The target is a DUF4176 domain-containing protein from Lactobacillales.

Target sequence: MSENNYILPIGSVVRLKKGDVLLMIVGRAQLFNQNGKIGYFDYSATLYPQGIDGSQEFVFFNIEDIDEVIFEGYRNSQEIDFADNYEKNIETITYPKLVVED

Starting antibody Fv, numbered sequentially along each chain: VH: QVQLQQPGAELVKPGASVKLSCKASGYTFQGSVINWVKQRPGQGLEWIGNIQVMLLIANYNEKFKRKATLTVDTSSSTAYMQLSSLTSDDSAVYYCVRFNTLVGGRAYWGQGTLVTVSA VL: DIVMTQAAPSVSVTPGESVSISCRSSKSVLGYDGFNYLYWFLQRPGQSPQLLIYRASNRGSGVPDRFSGSGSGTAFTLRISRVEAEDVGVYYCLQTRQLPFTFGAGTKLELK

The two are predicted to dock like this:
Amino acid sequence: MSENNYILPIGSVVRLKKGDVLLMIVGRAQLFNQNGKIGYFDYSATLYPQGIDGSQEFVFFNIEDIDEVIFEGYRNSQEIDFADNYEKNIETITYPKLVVED
Amino acid sequence: QVQLQQPGAELVKPGASVKLSCKASGYTFQGSVINWVKQRPGQGLEWIGNIQVMLLIANYNEKFKRKATLTVDTSSSTAYMQLSSLTSDDSAVYYCVRFNTLVGGRAYWGQGTLVTVSA
Amino acid sequence: DIVMTQAAPSVSVTPGESVSISCRSSKSVLGYDGFNYLYWFLQRPGQSPQLLIYRASNRGSGVPDRFSGSGSGTAFTLRISRVEAEDVGVYYCLQTRQLPFTFGAGTKLELK
């Protein structure tokens, strides 16, 4: 199972094409307001191994921004059900997919 | 295209307060940390504090804890720093700064607001 | 507080030659992830500071390769090769290993 479009579970650790730090996924398909434009990213992540830190940014990105999956997080039957329905559910979202800042 | 926009100058009287703005554009403001930096004329840079926008957690340099108050308004993508009980020592340029050191090795500085405290 | 010391308040260099600027911290800025939380900024006259080096040795986006950073722990060096007139300004180091974040006092680069 190595499809780029299959959503990674929370707790996965990745590296992005444009970065050198490790990031741990903590959210998926969350809505954000970007200067009046409401949209979503596939992933929200925090710096690994630090985790959520009151002085560090969150990083938002999509599957196409990932360079390497270092660790795939835990998948139980509930997580698999979420992942199997992700594409279907995302198609019903009326807000656009946001893209990473250059 | 990421920008932090600050007003150029503020002229204020001793003992008053001023609220400095920092309007962000070109990125998802909610995830960011906005830092504030003071520079007196002809002098170096001094970190005042920062605020994590999503968590609403502010961290202050102890020197400024009773001088500065950091807030945000996510609906307008704007960070604020209020300076209270102004004295001539508060006359300086104040920058807002965002680091994006997690991705791409970038930093974004506002142009700075010159605060002049004058009777 | 971590004290950041730039021992030289200024340096002079002949255009086209190289210069090194030092920064020392009173405590290690090495994080438990193996990165040094040390940054270099250049402030040109009348301008906002701009990022040169992040995490001790990585060039910021759009920064020419004649700028390089090195060092670890408590001692860091910014090297500028083939110095040009646009490099004139004040160079600051910054640590973000621990709160409060602290700058060095700056090193002014001047041309001979």
């Amino acid at each position: 199972m190595s499809e780029n479009n299959y959503i990674l579970p929370i707790g996965s650790v990745v590296r992005l094409k444009k970065g050198d730090v490790l990031l741990m996924i903590v959210g998926r398909a969350q809505l954000f307001n970007q200067n009046g434009k409401i949209g979503y990213f596939d992933y929200s992540a925090t710096l690994y191994p630090q985790g959520i830190d009151g002085s560090q940014e969150f990083v938002f990105f999509n599957i196409e921004d990932i360079d390497e999956v270092i660790f795939e997080g835990y998948r139980n039957s509930q997580e698999i059900d979420f992942a199997d329905n992700y594409e279907k559910n995302i198609e019903t979202i009326t807000y656009p997919k946001l893209v990473v800042e250059d | 295209q990421v920008q932090l926009q600050q007003p150029g100058a503020e002229l204020v009287k001793p003992g008053a307060s001023v609220k400095l703005s920092c309007k962000a554009s070109g990125y998802t403001f909610q995830g960011s940390v906005i830092n504030w930096v003071k520079q007196r004329p002809g002098q170096g840079l001094e970190w005042i504090g920062n605020i994590q926008v999503m968590l609403l957690i502010a961290n202050y340099n102890e020197k400024f804890k009773r001088k500065a108050t950091l807030t945000v308004d996510t609906s307008s993508s704007t960070a604020y720093m209020q300076l209270s009980s102004l004295t001539s020592d508060d006359s300086a340029v104040y920058y807002c700064v965002r680091f994006n050191t997690l991705v791409g090795g970038r930093a974004y500085w506002g142009q700075g607001t010159l605060v002049t405290v004058s009777a | 507080d971590i004290v950041m010391t730039q021992a030289a308040p200024s340096v002079s260099v002949t255009p086209g030659e190289s210069v090194s600027i030092s920064c020392r911290s009173s405590k290690s800025v090495l994080g438990y992830d193996g990165f040094n939380y040390l940054y270099w900024f250049l402030q040109r006259p009348g301008q906002s500071p701009q990022l040169l080096i992040y995490r001790a040795s990585n060039r910021g986006s759009g920064v020419p390769d004649r700028f390089s950073g090195s060092g670890s722990g408590t001692a860091f060096t910014l090297r500028i090769s083939r110095v040009e007139a646009e490099d004139v300004g004040v160079y600051y180091c910054l640590q973000t290993r621990q709160l409060p974040f602290t700058f060095g006092a700056g090193t002014k680069l001047e041309l001979k």

All structures and binding outcomes here come from computation and have not been measured.

Put simply, VH G31V is predicted to make the starting antibody stick to the target far less tightly. In CDR-H1, Gly31 forms a backbone-to-backbone hydrogen bond with target Phe58, whereas the valine design has no reliable pose. Such a close approach probably leaves no room for a branched side chain. The starting antibody remains the parent.

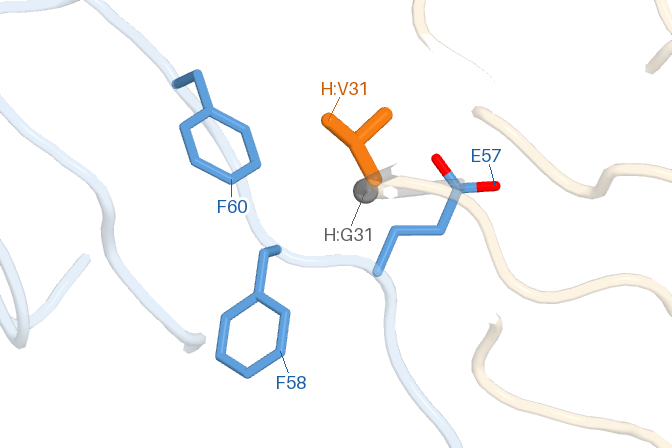
VH G31V near target Glu57, Phe58 and Phe60, with the old side chain gray, the new one orange and target residues blue. In every panel, a dashed line is a polar contact in that particular model; a bond that most other predictions lack is treated as absent in the text.

VH T28Q/Q30H/G31V with VL N58K is classed as strongly affinity-reducing in the prediction. In the parent's CDR-H1, Thr28 packs against target Phe32 and Phe60 and hydrogen-bonds to Gln34, while VH Gln30 bonds to target Asn33. No convincing complex forms, but G31V does that alone, so the other swaps cannot be judged.

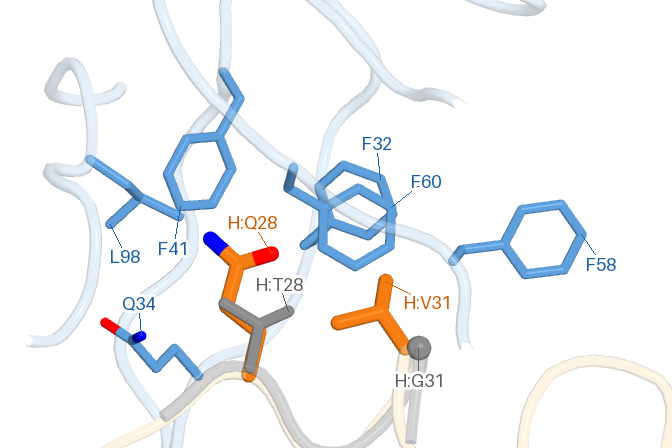
VH T28Q/G31V overlaid on the parent's pose, near target Phe32, Gln34, Phe58 and Phe60.

VH L55Q/F99L/R106A, within the binding region, strongly disfavors predicted binding. Leu55 in CDR-H2 rests on target Phe58, while the two CDR-H3 residues only graze the target. The pose becomes uncertain, perhaps because glutamine covers the aromatic ring less well, though any of the swaps could be responsible.

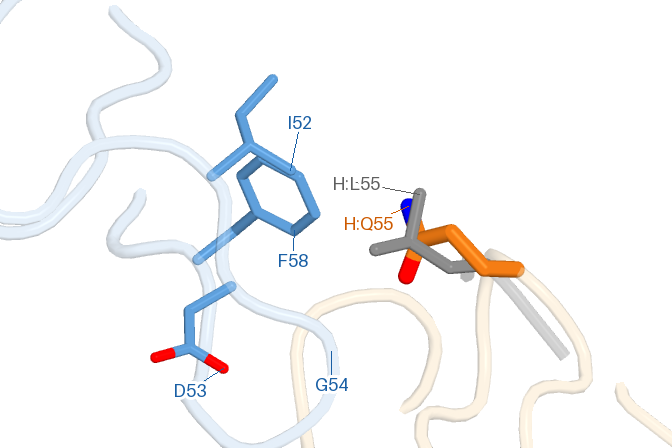
VH L55Q overlaid on the parent's pose, near target Ile52, Gly54 and Phe58.

The consequence of VH T28L/G31N/L102N is greatly weakened predicted binding, with no dependable pose. Leu102 in CDR-H3 normally meets target Leu47 and Val59, a greasy patch that should suit asparagine poorly. The design also gives up VH Gly31, so the causes are entangled.

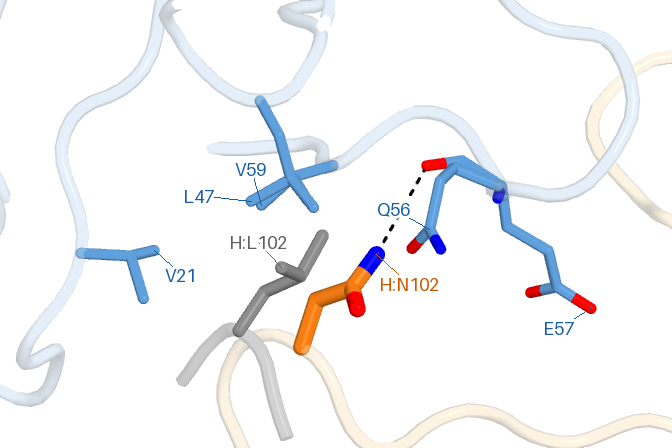
VH L102N near target Val21, Leu47 and Val59.

With VH G104L applied, binding is expected to be sharply reduced. This CDR-H3 glycine pairs its backbone with that of target Lys18, and the leucine design cannot be placed with confidence. The loop probably needs glycine's small size or flexibility here.

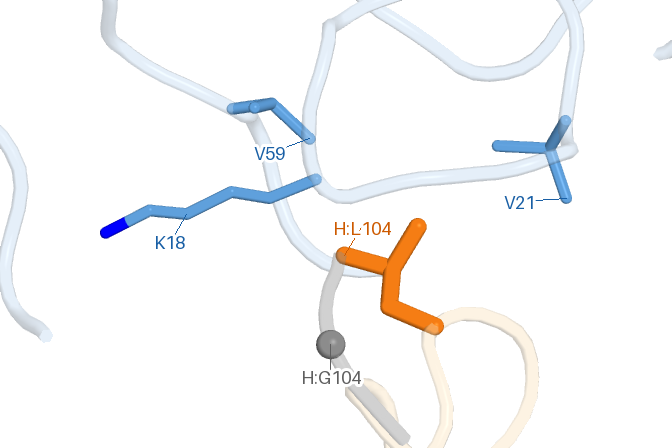
VH G104L overlaid on the parent's pose, near target Lys18, Val21 and Val59.

VH Q30D/N59L/R98K makes the binder stick far less tightly in the model. Lys98 in CDR-H3 keeps the salt bridge to target Glu57, and Leu59 in CDR-H2 gains packing on target Gly54 and Ser55. However, VH Asp30 loses the bond to target Asn33, and the bonds from VH Thr28 to target Gln34 and VL Tyr37 to target Gln50 disappear. These losses may outweigh the new packing.

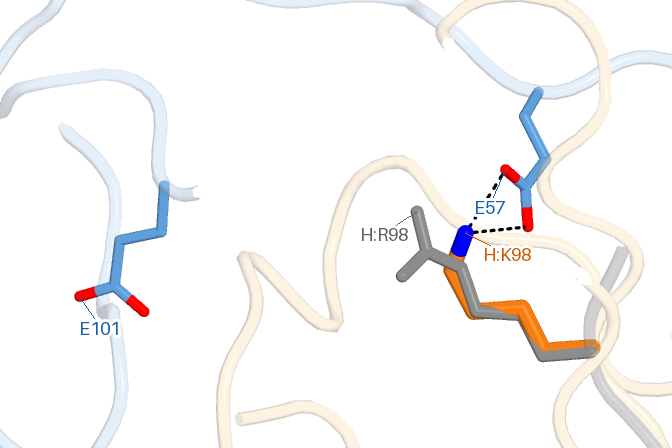
VH R98K near target Glu57 and Glu101.

For VH Y27L/G31S/L102M with VL N58S, the predicted classification is strongly affinity-reducing. VH Tyr27 and VL Asn58 make only glancing contacts in the parent, and methionine keeps VH position 102 hydrophobic, yet no trustworthy pose emerges. Even serine may be too much at VH position 31, although this design does not isolate it.

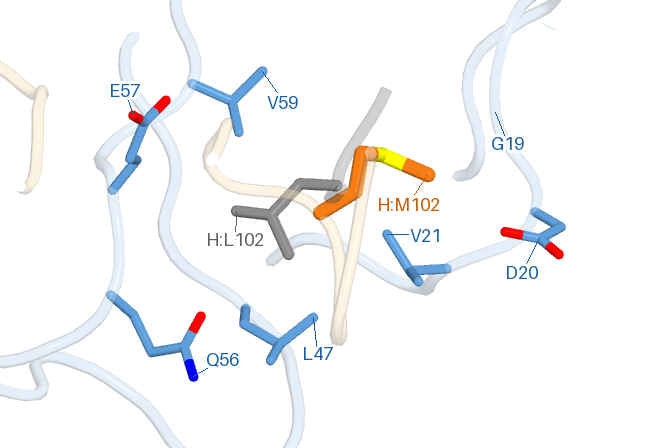
VH L102M overlaid on the parent's pose, near target Val21, Leu47 and Val59.

VH V33Y heavily disfavors binding in the model. Val33 in CDR-H1 lies against target Gln56 and Glu57, with a backbone hydrogen bond to the latter. Tyrosine leaves the complex unresolved, probably because its ring is too large for this snug site.

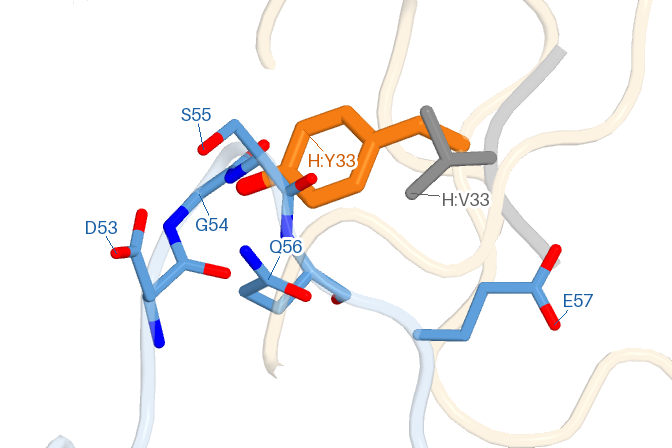
VH V33Y overlaid on the parent's pose, near target Ser55, Gln56 and Glu57.

The modelled consequence of VH T28P/L102V/V103A is weakened binding. VH Pro28 keeps target Phe60 and gains Phe41, but loses Phe32 and the Gln34 bond. In CDR-H3, Val102 trades target Leu47 for Val21, while Ala103 loses target Val59 and scarcely reaches Lys18. Hydrogen bonds from VH Gly26 and Gln52 also vanish. The shorter CDR-H3 side chains plausibly leave the hydrophobic patch underfilled.

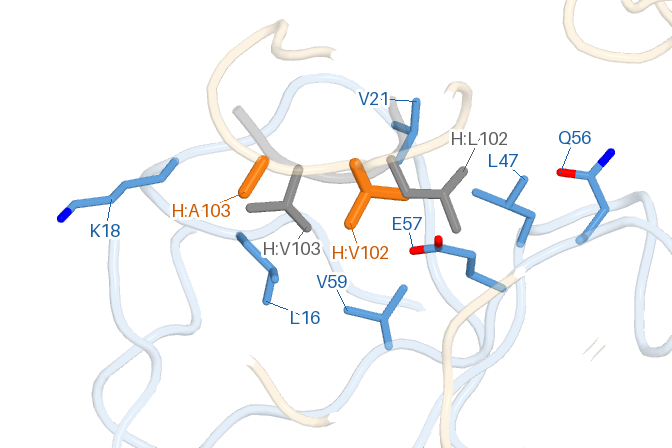
VH L102V/V103A near target Lys18, Val21, Leu47 and Val59.

With VH Y27L/L55W/F99K applied, predicted binding falls steeply. Tryptophan adds bulk where VH Leu55 meets target Phe58, and lysine puts a charge in place of a ring that hardly contacts the target. Either could disturb the loops, but without a credible pose the cause stays open.

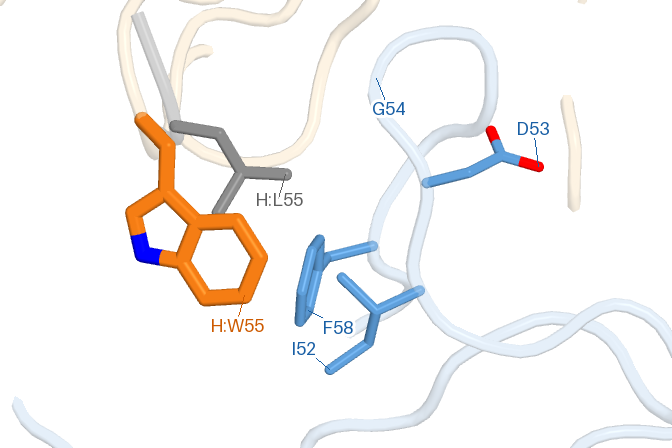
VH L55W near target Ile52, Gly54 and Phe58.

Put simply, VH Y27F/L55E/N59D is expected to make the binder stick much less tightly. It too lacks a reliable pose. The two CDR-H2 swaps add negative charge facing an already acidic target loop, and one removes the leucine covering target Phe58, so both repulsion and lost packing are plausible.

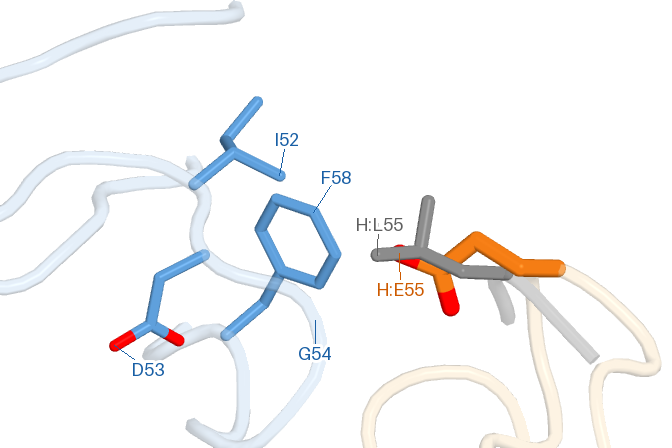
VH L55E near target Asp53, Gly54 and Phe58.

VH Y27E is classed as affinity-enhancing in the prediction. Where tyrosine only brushes target Gln34 and Asn35, this CDR-H1 glutamate packs on Gln34 and makes backbone hydrogen bonds to Gln34 and Glu101, despite the latter's like charge. VH Thr28 shifts from target Phe32 and Gln34 to Phe41, VH Gly26 loses its bond to target Asn35, and VL Phe35 and Leu99 gain packing. The benefit may come from reseating the loop more than from charge. This design becomes the parent.

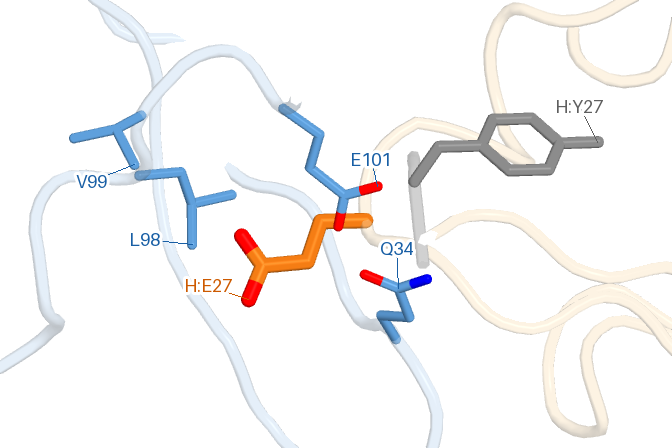
VH Y27E near target Gln34, Leu98 and Glu101.

VH M54Q/N100R with VL Y32A favors predicted binding. Gln54 in CDR-H2 keeps target Phe58 but gives up Phe60. Arg100 in CDR-H3 lightly touches target Glu57, Val100 and Glu101, where positive charge should be welcome. Ala32 in CDR-L1 settles against target Gln50, which tyrosine only skimmed, and VH Gly104 regains its bond to target Lys18. No single swap can take the credit, and all three pass into the new parent.

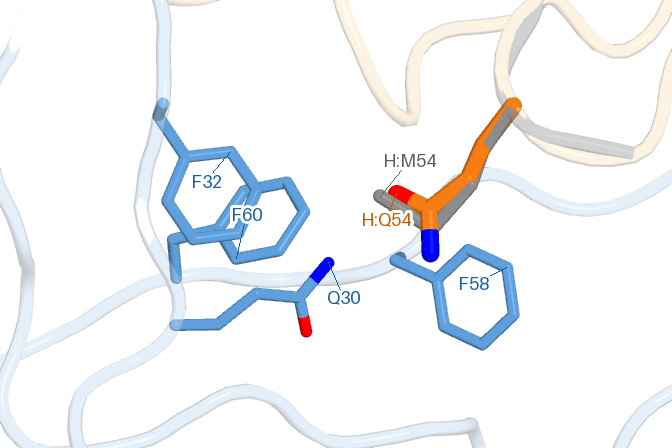
VH M54Q near target Gln30, Phe32, Phe58 and Phe60.

The consequence of VH T28Y is roughly preserved binding in the model. Tyrosine keeps target Phe41, loses Phe60 and adds a backbone hydrogen bond to Gln34. The exchange appears to balance out, and the parent keeps threonine.

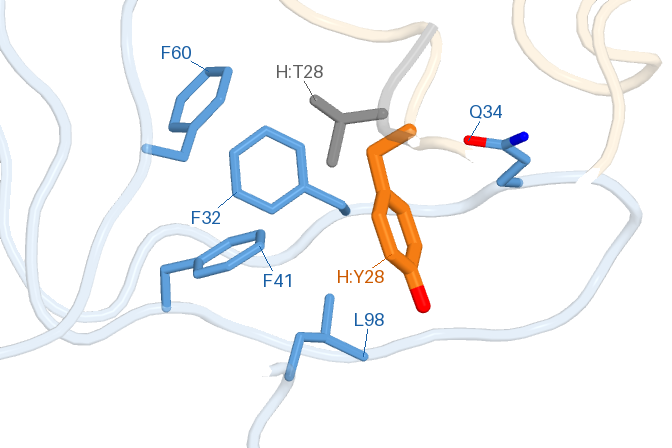
VH T28Y near target Gln34, Phe41 and Phe60.

With VH E27H applied, predicted binding is about maintained. Histidine removes the like-charge pairing with target Glu101, but makes only faint contact with it and Gln34, and VH Thr28 loses target Phe41. Relieved repulsion may be offset by looser packing. The parent is unchanged.

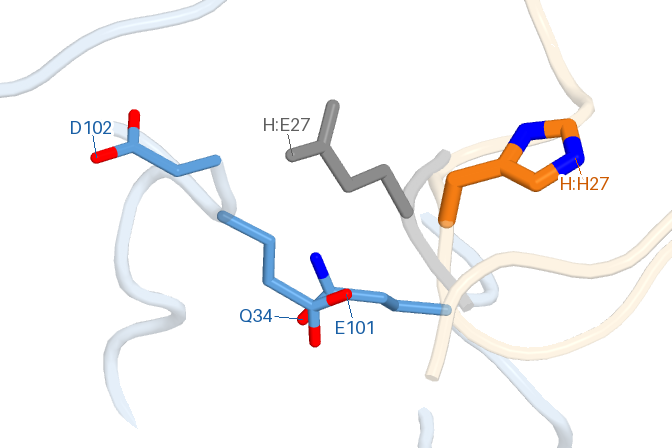
VH E27H near target Gln34, Glu101 and Asp102.

VH G26L with VL D33E/F35E/R55V is predicted to make the binder stick far less tightly. In CDR-L1, Glu33 leaves target Gln50 for Leu22, and Glu35 loses the ring's packing on target Asp20 and Val21. Val55 in CDR-L2 still touches target Asp20 but cannot form the salt bridge. VH Leu26 remains peripheral, and a new bond from VL Asn58 to target Asp20 seems too little compensation.

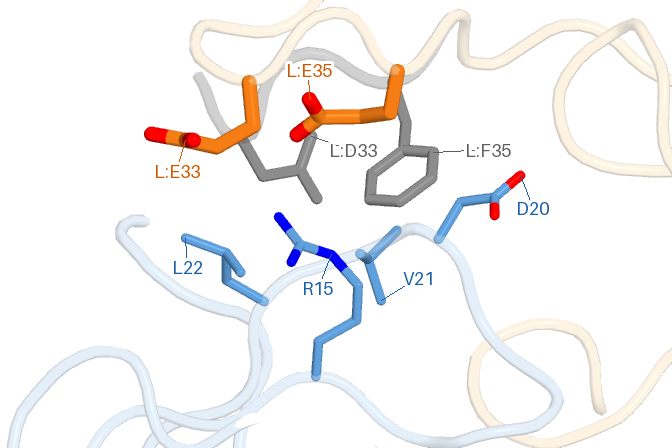
VL D33E/F35E near target Asp20, Val21 and Leu22, with the parent overlaid on the new pose.

For VH G26Y/E27H/I57L/V103I, the computed classification is affinity-enhancing. VH His27 now hydrogen-bonds to target Gln34 and packs on Leu98, while VH Ile103 adds target Val100 to its Leu16 and Val59 contacts. VH Tyr26 stays marginal, and Leu57 in CDR-H2 keeps target Gly54. Framework VH Gln3 and Ser25 gain bonds to target Glu101 and Gln34, respectively. Since E27H alone is neutral, the gain seems to need at least one companion swap. All four enter the parent.

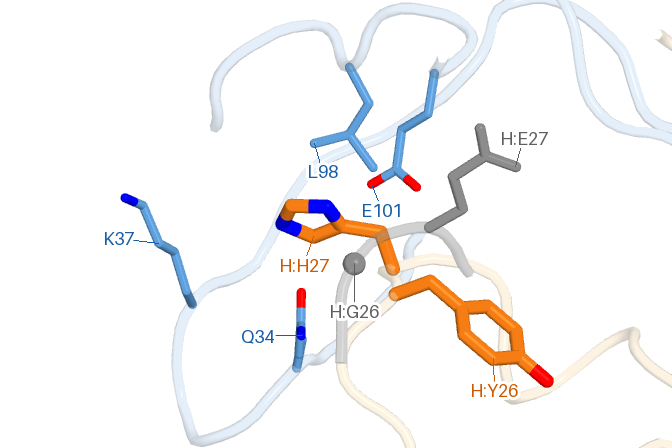
VH G26Y/E27H near target Gln34, Leu98 and Glu101, with the preceding parent overlaid on the new pose.

VH N50D/Q54M/L55T with VL F35R disfavors predicted binding. In CDR-H2, Asp50 gains a hydrogen bond to target Ser55, but Met54 loses the one to target Gln30 and Thr55 lets go of target Phe58. VL Arg35 keeps target Val21 and exchanges Asp20 packing for a bond to the Tyr48 backbone. VH Ser25 and His27 also lose target Gln34. The new polar contacts apparently do not repay these losses, and the parent stands.

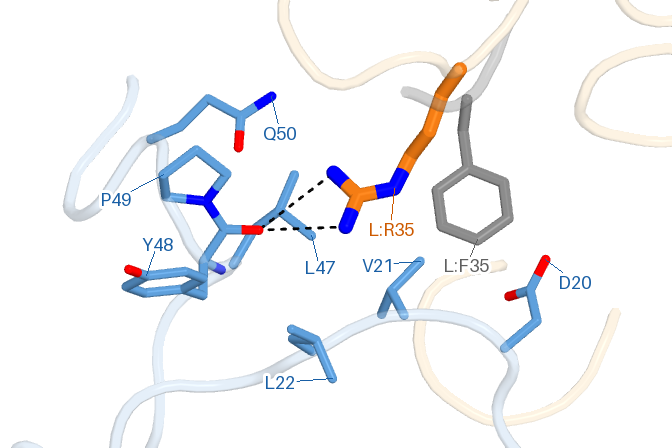
VL F35R near target Asp20, Val21 and Tyr48.

The best design overall carries VH G26Y/Y27H/M54Q/I57L/N100R/V103I and VL Y32A. It has a confidently modelled interface and is predicted to bind far better than the start.

Final sequence: VH: QVQLQQPGAELVKPGASVKLSCKASYHTFQGSVINWVKQRPGQGLEWIGNIQVQLLLANYNEKFKRKATLTVDTSSSTAYMQLSSLTSDDSAVYYCVRFRTLIGGRAYWGQGTLVTVSA VL: DIVMTQAAPSVSVTPGESVSISCRSSKSVLGADGFNYLYWFLQRPGQSPQLLIYRASNRGSGVPDRFSGSGSGTAFTLRISRVEAEDVGVYYCLQTRQLPFTFGAGTKLELK

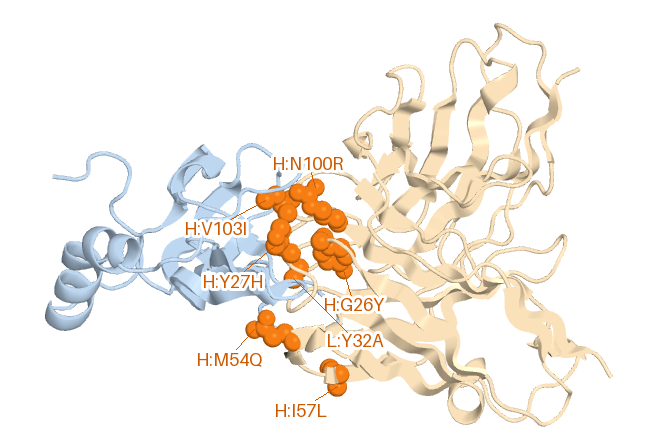
The final complex, with the target pale blue, the binder pale orange and side chains that differ from the start as orange spheres.

Against this target, the predictions favor close backbone pairing, with glycine at VH 31 and 104 facing target Phe58 and Lys18, and a compact valine at VH 33. They favor hydrophobic cover from VH Leu55 on target Phe58, VH Leu102 and Ile103 around target Val59, and VL Phe35 on target Val21. The polar anchors are VH Arg98 with target Glu57, VL Arg55 with target Asp20, and VL Asp33 with target Gln50, with VH Arg100 reaching toward the acidic C-terminus. Support for these hydrophobic and polar choices comes from combined swaps and is less certain.

There is more freedom near target Gln34, where glutamate or histidine suits VH 27 and threonine or tyrosine suits VH 28. The predictions argue against adding bulk at VH 31, 33 or 104 and, more tentatively, against shortening the CDR-H3 hydrophobic residues or replacing the leucine and phenylalanine contacts with polar or charged side chains.